The binder covered a patch of the galactose-6-phosphate isomerase subunit LacB made mostly of loops: one near the N-terminus, one bearing a tryptophan, and one leading into a helix whose first turns completed the site. This surface was largely polar, with both acidic and basic side chains. The binder, a 76-residue minibinder, met it with its first two helices and the loop between them. All structures described here were predicted, and every change in binding was a model's estimate rather than a measurement.

The target sequence was: MRIAVSADERTGVADAVVDELRRRGHDPLVHGALSDDERPDWAWASERAARDVAEGRAEQGVVCCWTGTGASIAANKVAGVRAALCGDARTAEGARRWNDANVLALSLRSTSQAELEEILDAWFAAGPSEDPDDRANIDHLAEI

The starting design was: MSAKEKLKDFVEIAKAKGRLAPEDVYSVVKYYAEMKGVNAEDPEELIDWLREFVKDDEELFETVKEQIEEYFRRLQ

The predicted pose of the binder on its target:
């Protein structure tokens, strides 16, 4: 699938996100510090990745900054994006299953390579539940 | 937040989780070393730079040095 990827620094797992997505058969669309000609700052980079998702150039996104919190905040300002900051596989599974998250946010400070692999495995193995309460909450996000 | 402070935070979080690993430490250290023109592929040059980079935090220096040495050992 097409996956928009942003980072504000090419440190920690930032490059590994792109490599892991390609290894899993996905097509990364890179932004921020991962691109040669874009402003790398987390608010701009995360917005660009999020807009690819909202506008249909990508099916999902992965947005990274040092703590992950800024990337998550910026992505969630884009209508149609449901960004989830995930620090572990079980959180990533829940973000997909219960929240239909379409953008994964990651902390470059806190995410090891091993954790990245666990998070991506869980993220791509899970999909949105059919639970009516979950659907009602997700539908309400579109009205905010 | 300074580059030194970011490296320290990274290491402390990884240690607290039991996830401190050579590849992860190298990826952070390489980034900051290369911003200063250091050849991160040369372990002696990298460790010499690291000593000055974190010179006032001996525990941080020894922890990071040990991980870098293990990283290069695994490449052999």
């Amino acid at each position: 699938m097409r996956i928009a990827v942003s980072a504000d620094e090419r440190t920690g797992v930032a490059d590994a996100v792109v490599d892991e997505l390609r290894r899993r058969g996905h097509d990364p669309l890179v932004h921020g510090a991962l691109s040669d000609d874009e402003r790398p700052d987390w608010a701009w980079a995360s917005e660009r990745a999020a807009r690819d998702v909202a506008e249909g150039r990508a099916e999902q996104g992965v947005v990274c900054c040092w703590t992950g919190t800024g990337a998550s905040i910026a992505a969630n300002k884009v209508a149609g994006v449901r960004a989830a900051l995930c620090g572990d596989a079980r959180t990533a599974e829940g973000a997909r299953r219960w929240n239909d998250a379409n953008v994964l946010a990651l902390s470059l400070r806190s995410t090891s390579q091993a954790e990245l692999e666990e998070i991506l495995d869980a993220w791509f193995a899970a999909g949105p539940s059919e639970d009516p309460d979950d659907r009602a909450n997700i539908d309400h996000l579109a009205e905010i | 937040m300074s580059a030194k402070e970011k490296l320290k935070d990274f290491v402390e979080i990884a240690k607290a989780k039991g996830r401190l690993a050579p590849e992860d430490v190298y990826s952070v250290v390489k980034y900051y070393a290369e911003m200063k023109g250091v050849n991160a592929e040369d372990p002696e040059e990298l460790i010499d730079w690291l000593r000055e980079f974190v010179k006032d935090d001996e525990e941080l220096f020894e922890t990071v040095k040990e991980q870098i040495e293990e990283y290069f050992r695994r490449l052999q």

In the starting model, the binder's first helix presented Lys6, Asp9, Phe10, Ile13 and Lys17 to the target's Glu9, Trp66, Arg109, Ser110 and Glu115. Arg19, in the binder's loop, paired with the target's Glu115 and Glu118. From the second helix, Asp24 met the target's Ser112 and Gln113, while Ser27 and Tyr31 covered the stretch from Glu9 to Gly12. Each variant carried one substitution and was compared with the running best, initially the starting design.

The F10S variant was predicted to bind more weakly than the running best. Phe10, on the binder's first helix, had rested against the target's Trp66 and Arg109, both of which offer flat faces to an aromatic ring. With serine, the binder could not be placed reliably on the target, so no new contacts could be read. The small polar side chain presumably left those faces uncovered.

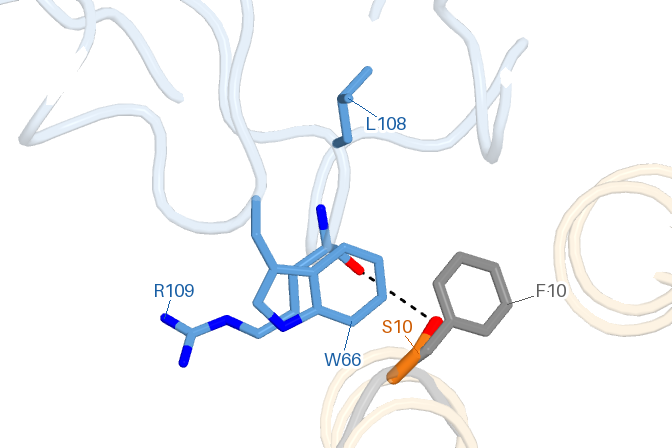
Close-up of F10S with target residues Trp66, Leu108 and Arg109, in the colours used for all close-ups: old side chain gray, new side chain orange, target residues blue. Throughout, dashed lines are the polar contacts of just the one model drawn; the text counts only contacts that most of the models share.

Binding was next evaluated for D24N, which hurt it in the model. The binder's Asp24 had lain against the target's Ser112 and hydrogen-bonded to the backbone of Gln113. Backbone NH groups at the start of a helix lack partners within it and suit a carboxylate well. Asparagine kept the size but removed the charge, which may explain why the predicted docking became uncertain.

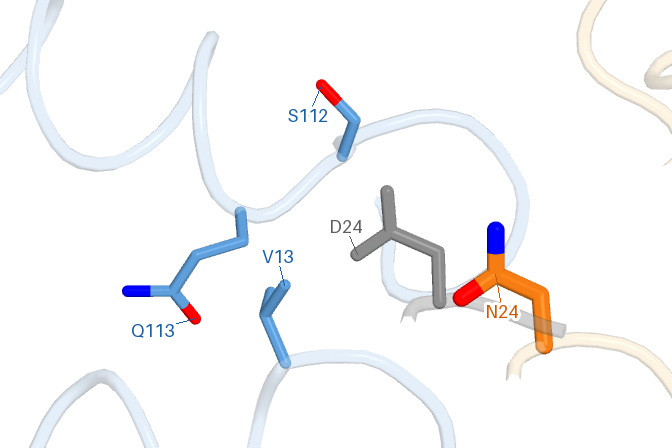
Close-up of D24N with target residues Val13, Ser112 and Gln113.

With F10D in place, the binder was expected to hold the target more loosely. An aspartate might in principle have paired with the target's Arg109, but no dependable arrangement of the complex emerged. Like serine, it lacked the broad nonpolar surface that Phe10 had offered to Trp66 and Arg109, which was the simplest reading of both results.

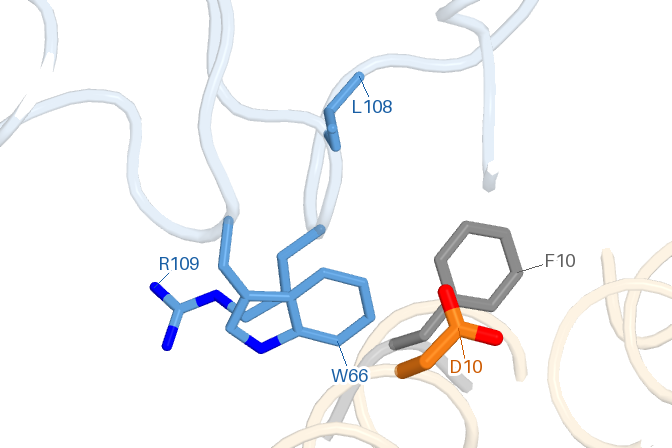
Close-up of F10D with target residues Trp66, Leu108 and Arg109.

Predicted binding strength for the D24E variant was lower than for the running best, and its position on the target was poorly defined. Glutamate retained the charge of the binder's Asp24 but carried it one methylene further out. Charge alone was evidently insufficient; the approach to the backbone of the target's Gln113 seemed to require the shorter reach too.

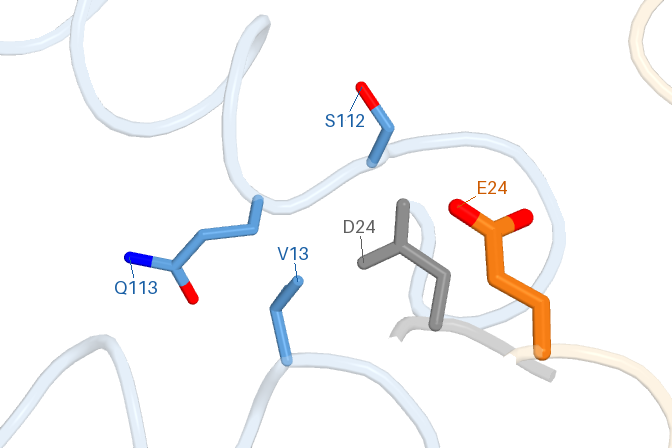
Close-up of D24E with target residues Val13, Ser112 and Gln113.

The modelled interface after D24H was plausibly less stable. Histidine can form hydrogen bonds, but it is bulkier than aspartate and carries no negative charge. The model gave no trustworthy geometry, suggesting that the ring could not take over from Asp24 beside the target's Ser112 and Gln113.

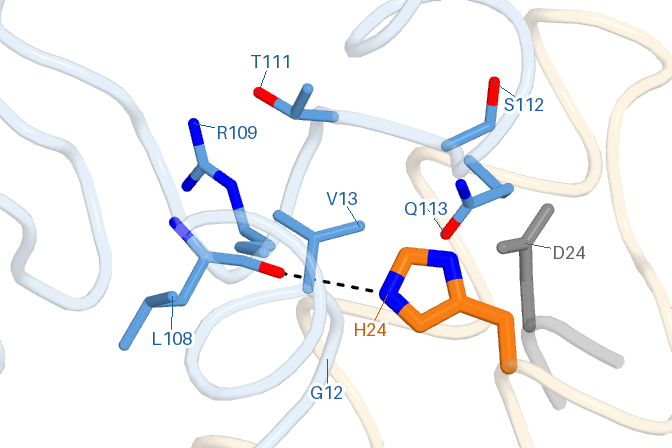
Close-up of D24H with target residues Gly12, Val13, Leu108, Arg109, Thr111, Ser112 and Gln113.

The V28I variant was expected to show weaker binding than the running best. Val28, on the binder's second helix, had only grazed the target's Thr11 and Gly12. Isoleucine added nonpolar bulk without any means of hydrogen bonding to this loop, and the binder's placement became unreliable. The sparse original contacts did not explain why so modest a change mattered.

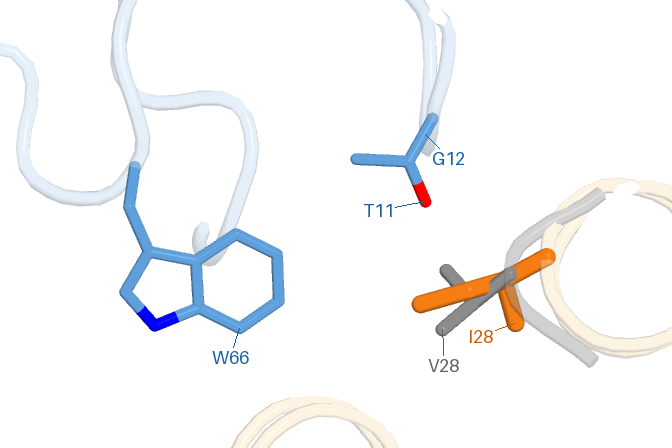
Close-up of V28I with target residues Thr11, Gly12 and Trp66.

When D24F was evaluated, it hurt predicted binding and left the docking unresolved. A phenyl ring could not reproduce the hydrogen bond from the binder's Asp24 to the backbone of the target's Gln113. Asparagine, glutamate, histidine and phenylalanine had now all fallen short, implying that the site called for shortness and negative charge together. The starting design remained the running best.

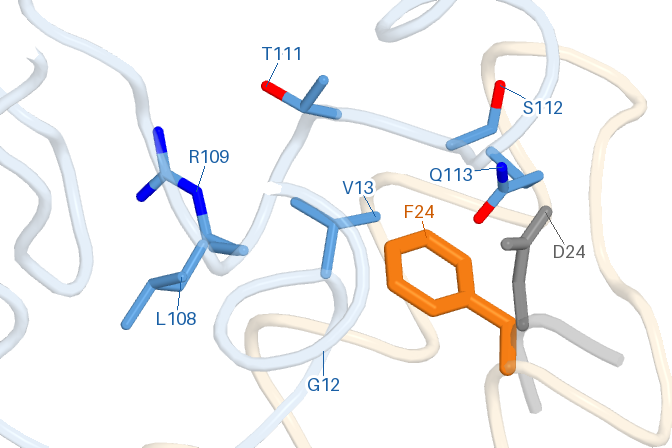
Close-up of D24F with target residues Gly12, Val13, Leu108, Arg109, Thr111, Ser112 and Gln113.

Once V28H was introduced, the binder was predicted to grip the target more tightly. Where valine had made only glancing contact, His28 hydrogen-bonded to the target's Thr11 and settled against Gly12 and Trp66. Elsewhere, the binder's Asp9 gained a hydrogen bond to Trp66, while its Ser27 lost the one to the Gly12 backbone. Unlike isoleucine, the imidazole supplied both a flat face and polar atoms, which probably suited a site bordered by a hydroxyl and an indole. V28H was carried forward.

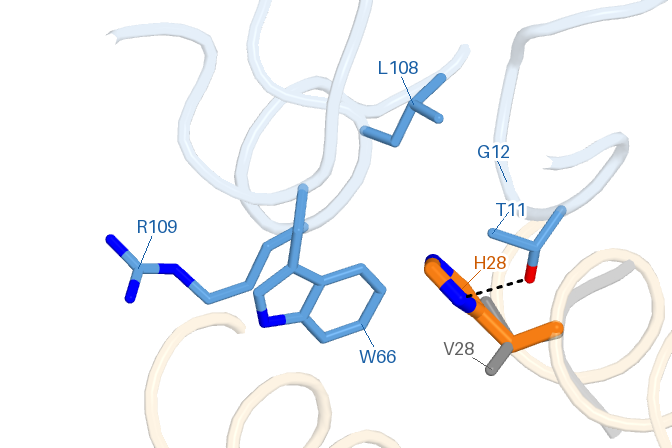
Close-up of V28H with target residues Thr11, Gly12, Trp66, Leu108 and Arg109.

Computed binding strength for the S27K variant seemed level with the running best. Lysine preserved the contact that the binder's Ser27 made with the target's Gly12 and added a hydrogen bond to Gln113. Such a bond may yield little when a flexible side chain must be ordered and water displaced to form it. Ser27 was retained.

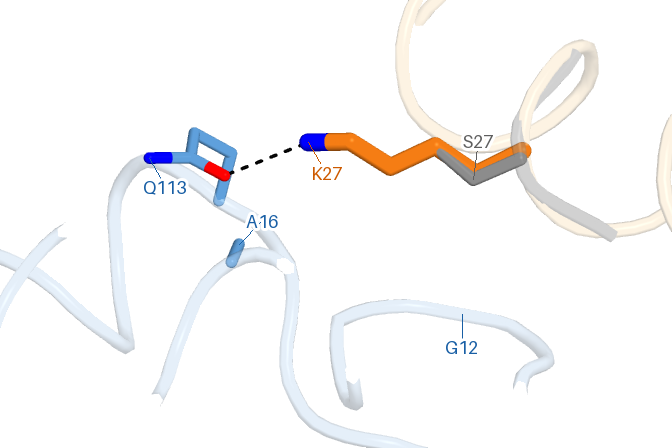
Close-up of S27K with target residues Gly12, Ala16 and Gln113.

The predicted interface after K6R was plausibly more stable. On the binder's first helix, Arg6 formed a salt bridge with the target's Glu9 and leaned on Trp66, just as lysine had. Meanwhile Trp66 lost its hydrogen bond with the binder's Asp9 and its contact with Phe10. The contacts alone therefore did not account for the gain, although a planar guanidinium may fit better than an amine between a carboxylate and an indole. K6R joined V28H in the running best.

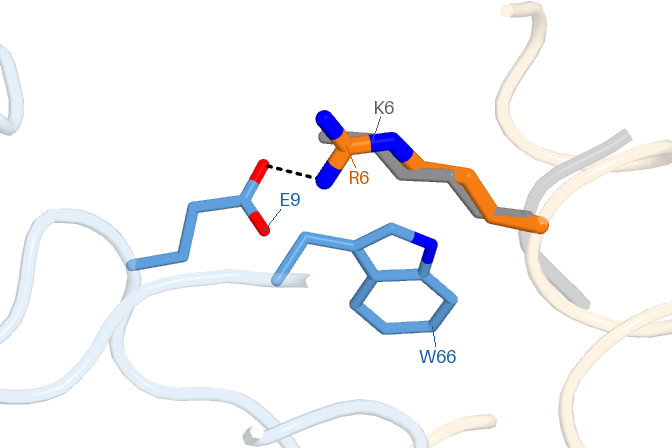
Close-up of K6R with target residues Glu9 and Trp66.

The I13V variant was predicted to bind less well than the running best. Valine still touched the target's Arg109 and Ser110, as the binder's Ile13 had, but with one carbon fewer it presumably filled the space less completely. The binder's Asp9 regained its hydrogen bond to Trp66, and its Phe10 again met Trp66 and Arg109, yet these additions did not compensate.

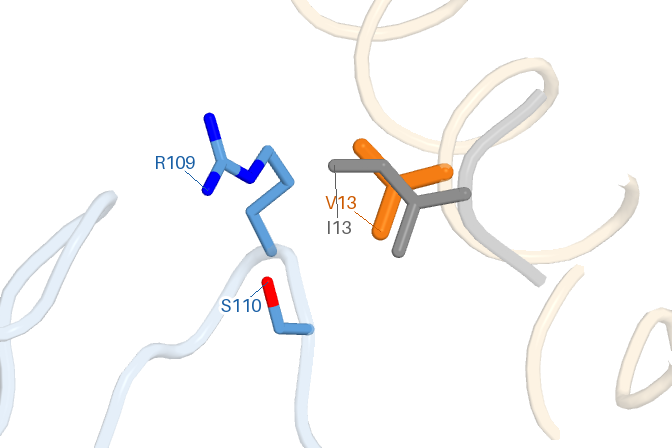
Close-up of I13V with target residues Arg109 and Ser110.

Evaluation of D9Q indicated that it helped modelled binding. In the running best, the binder's Asp9 had lain against the target's Arg109 and formed a salt bridge with it. Gln9 gave up the charge pair but stayed against Arg109 and hydrogen-bonded to both it and Trp66. The longer, neutral amide, which can donate and accept hydrogen bonds, apparently spanned these residues better than the carboxylate did. D9Q was added to the running best.

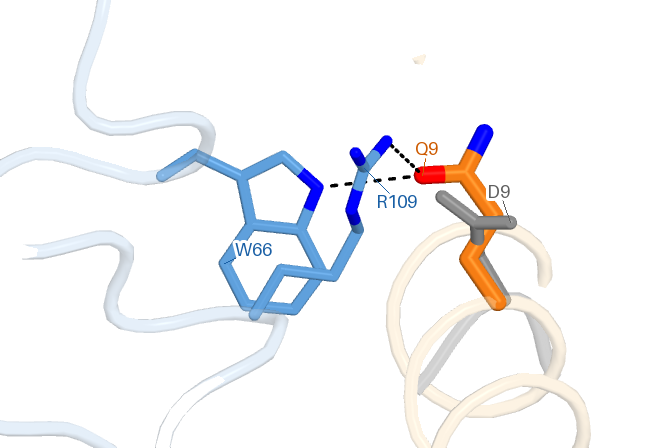
Close-up of D9Q with target residues Trp66 and Arg109.

With I13M, the binder was expected to hold the target far more loosely. Methionine maintained contact with the target's Arg109 but lost the contact that Ile13 had made with Ser110. Both side chains are hydrophobic and similar in volume, so the large penalty pointed to shape: a flexible, unbranched chain seemed to cover this loop less well than compact isoleucine.

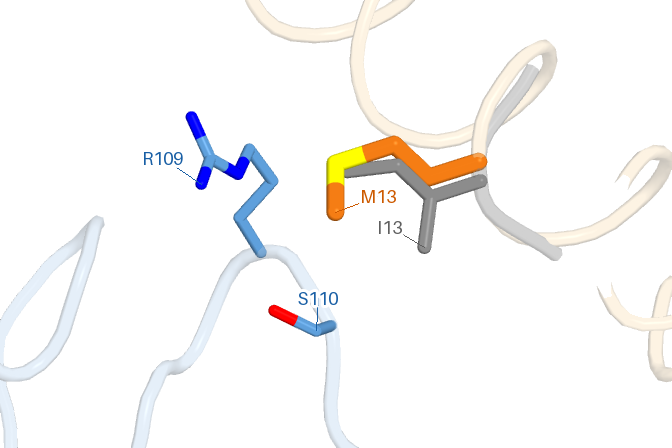
Close-up of I13M with target residues Arg109 and Ser110.

Binding for the R19H variant was computed to be weaker than for the running best. From the binder's loop, Arg19 had lain along the target's Glu115 and formed salt bridges with it and Glu118, a turn further along the helix. His19 remained against Glu115 and hydrogen-bonded to it, but the salt bridges disappeared. A shorter, mostly neutral side chain was probably a poor match for this acidic face.

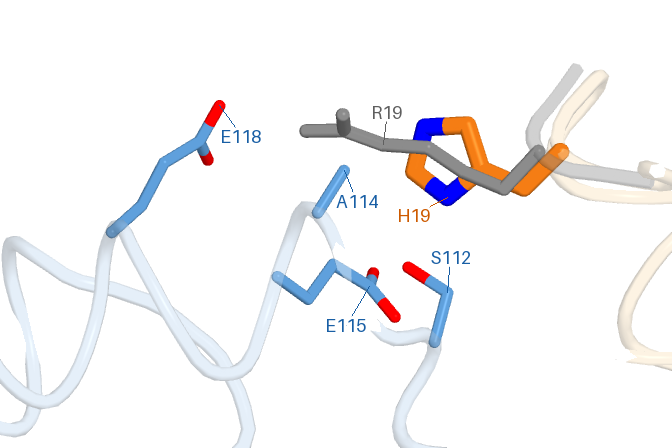
Close-up of R19H with target residues Ser112, Ala114, Glu115 and Glu118.

After Y31D, the modelled interface was much less stable. Tyr31, on the binder's second helix, had stretched across the target's Glu9, Arg10 and Thr11, whereas aspartate only brushed Thr11. The backbone of the binder's Ser27 gained hydrogen bonds to Thr11 and the Gly12 backbone, without rescuing the variant. Loss of the broad aromatic cover was the likely cause, perhaps compounded by placing a negative charge near the target's Glu9.

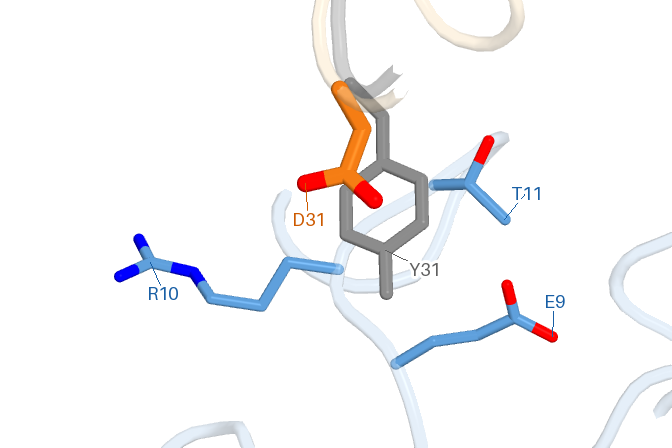
Close-up of Y31D with target residues Glu9, Arg10 and Thr11.

The H28Y variant was predicted to show far weaker binding than the running best. By this stage the binder's His28 also hydrogen-bonded to the backbone of the target's Leu108. Tyrosine kept that bond and the contacts with Gly12 and Trp66, but not the bond to Thr11. The binder also lost the salt bridge from Arg19 to Glu115, the contact of Ser27 with Gly12, and that of Tyr31 with Glu9. These scattered losses suggested that the larger ring had shifted the binder on the target.

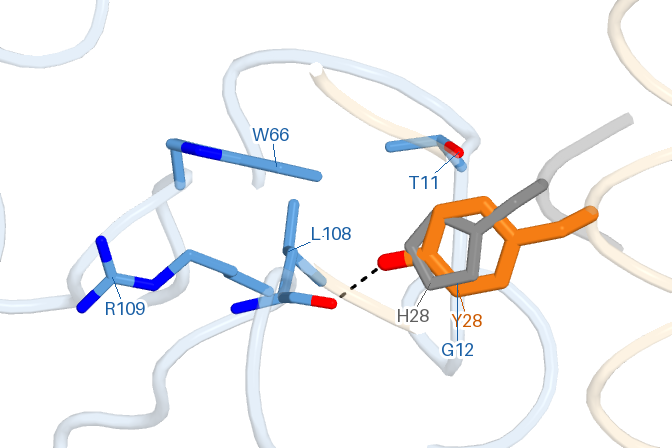
Close-up of H28Y with target residues Thr11, Gly12, Trp66, Leu108 and Arg109.

Binding was evaluated for E23V, which helped it according to the model. Glu23, on the binder's second helix, had made no persistent contact with the target, and valine only skimmed Gln113. So light a contact hardly explained the gain. Removing a negative charge next to the binder's Asp24, and facing an acidic region of the target, may have contributed. E23V was carried forward.

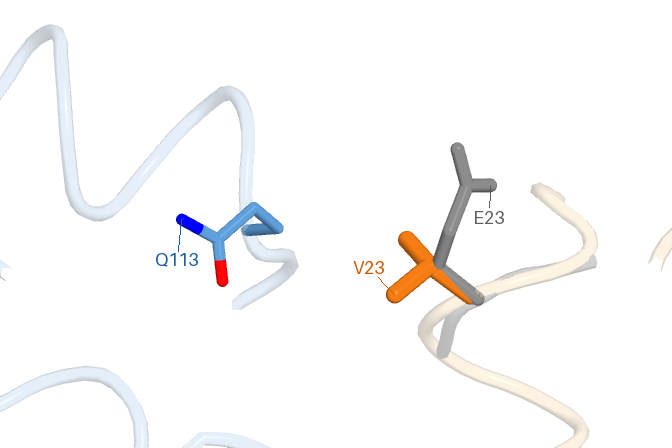
Close-up of E23V with target residue Gln113.

Once I13W was made, the binder was expected to bind much more loosely. Tryptophan touched the target's Ser110 but no longer Arg109. The binder lost hydrogen bonds from Gln9 to Arg109 and from His28 to Thr11, along with the salt bridge from Arg19 to Glu118. In exchange, its Phe10 met Trp66, its Ser27 formed a backbone hydrogen bond with Gly12, and its Tyr32 hydrogen-bonded to Glu9. The bulky indole had apparently rearranged the interface. Together with valine and methionine, it implied that the site was closely fitted to isoleucine.

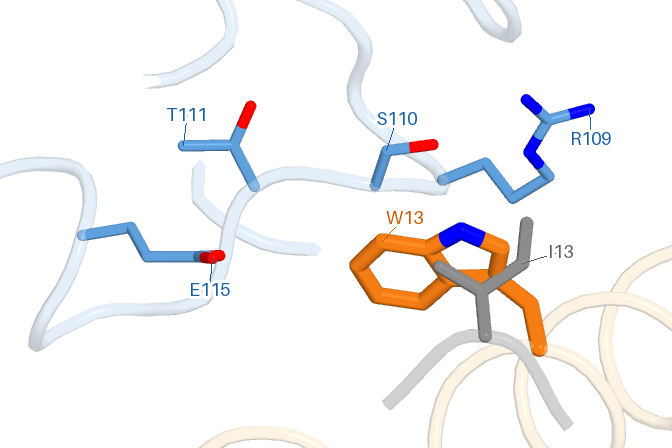
Close-up of I13W with target residues Arg109, Ser110, Thr111 and Glu115.

Predicted binding strength for the R19M variant fell below that of the running best. Methionine lay against the target's Glu115 as the binder's Arg19 had, but could form no salt bridge with Glu115 or Glu118. As with histidine, contact survived while charge pairing did not, indicating that the positive charge was probably what mattered here.

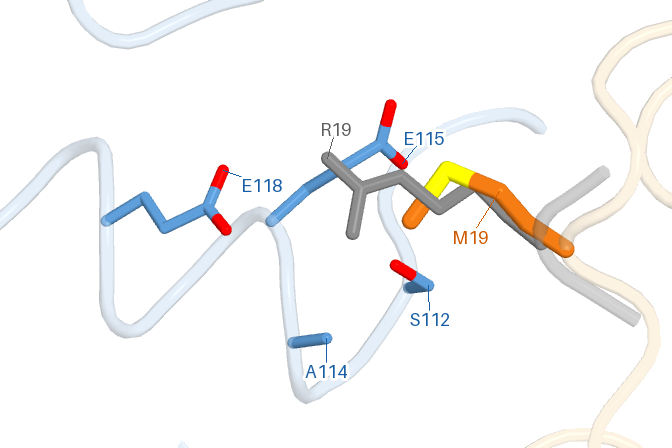
Close-up of R19M with target residues Ser112, Ala114, Glu115 and Glu118.

The best design overall was thus K6R/D9Q/E23V/V28H. It was predicted to bind far better than the starting design, with a confidently modelled interface.

Its sequence was: MSAKERLKQFVEIAKAKGRLAPVDVYSHVKYYAEMKGVNAEDPEELIDWLREFVKDDEELFETVKEQIEEYFRRLQ

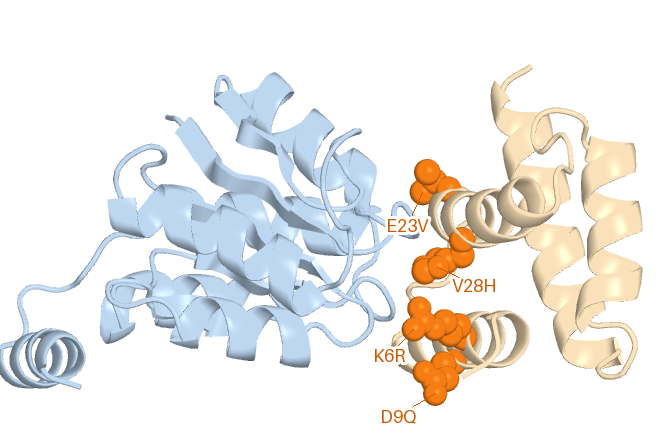
The whole final complex, with the target in pale blue, the binder in pale orange and the side chains that differ from the start as orange spheres.

Taken together, the predictions favored a binder that matched this polar surface closely in size and hydrogen-bonding geometry. On the binder's first helix, they preferred arginine at position 6 for the target's Glu9 and Trp66, glutamine at 9 to link Trp66 and Arg109, and isoleucine at 13 against Arg109 and Ser110. The target's Glu115 and Glu118 were best served by a long cation at binder position 19, accompanied by Lys17, which paired with Glu115 but was never varied. On the second helix, the predictions favored aspartate at 24 for the Gln113 backbone, histidine at 28 to join Thr11, Gly12, Trp66 and Leu108, and a broad aromatic ring at 31 over Glu9, Arg10 and Thr11. Valine was preferred to glutamate at 23, for uncertain reasons, and position 27 accepted serine or lysine.

The largest predicted penalties came from methionine or tryptophan at binder position 13, tyrosine at 28 and aspartate at 31. The predictions also argued against shortening Ile13, placing isoleucine at 28, neutralizing Arg19, or altering the length or charge of Asp24. Small polar replacements for the binder's Phe10 were disfavored in the starting design, although that residue was no longer among the main contacts in the final model.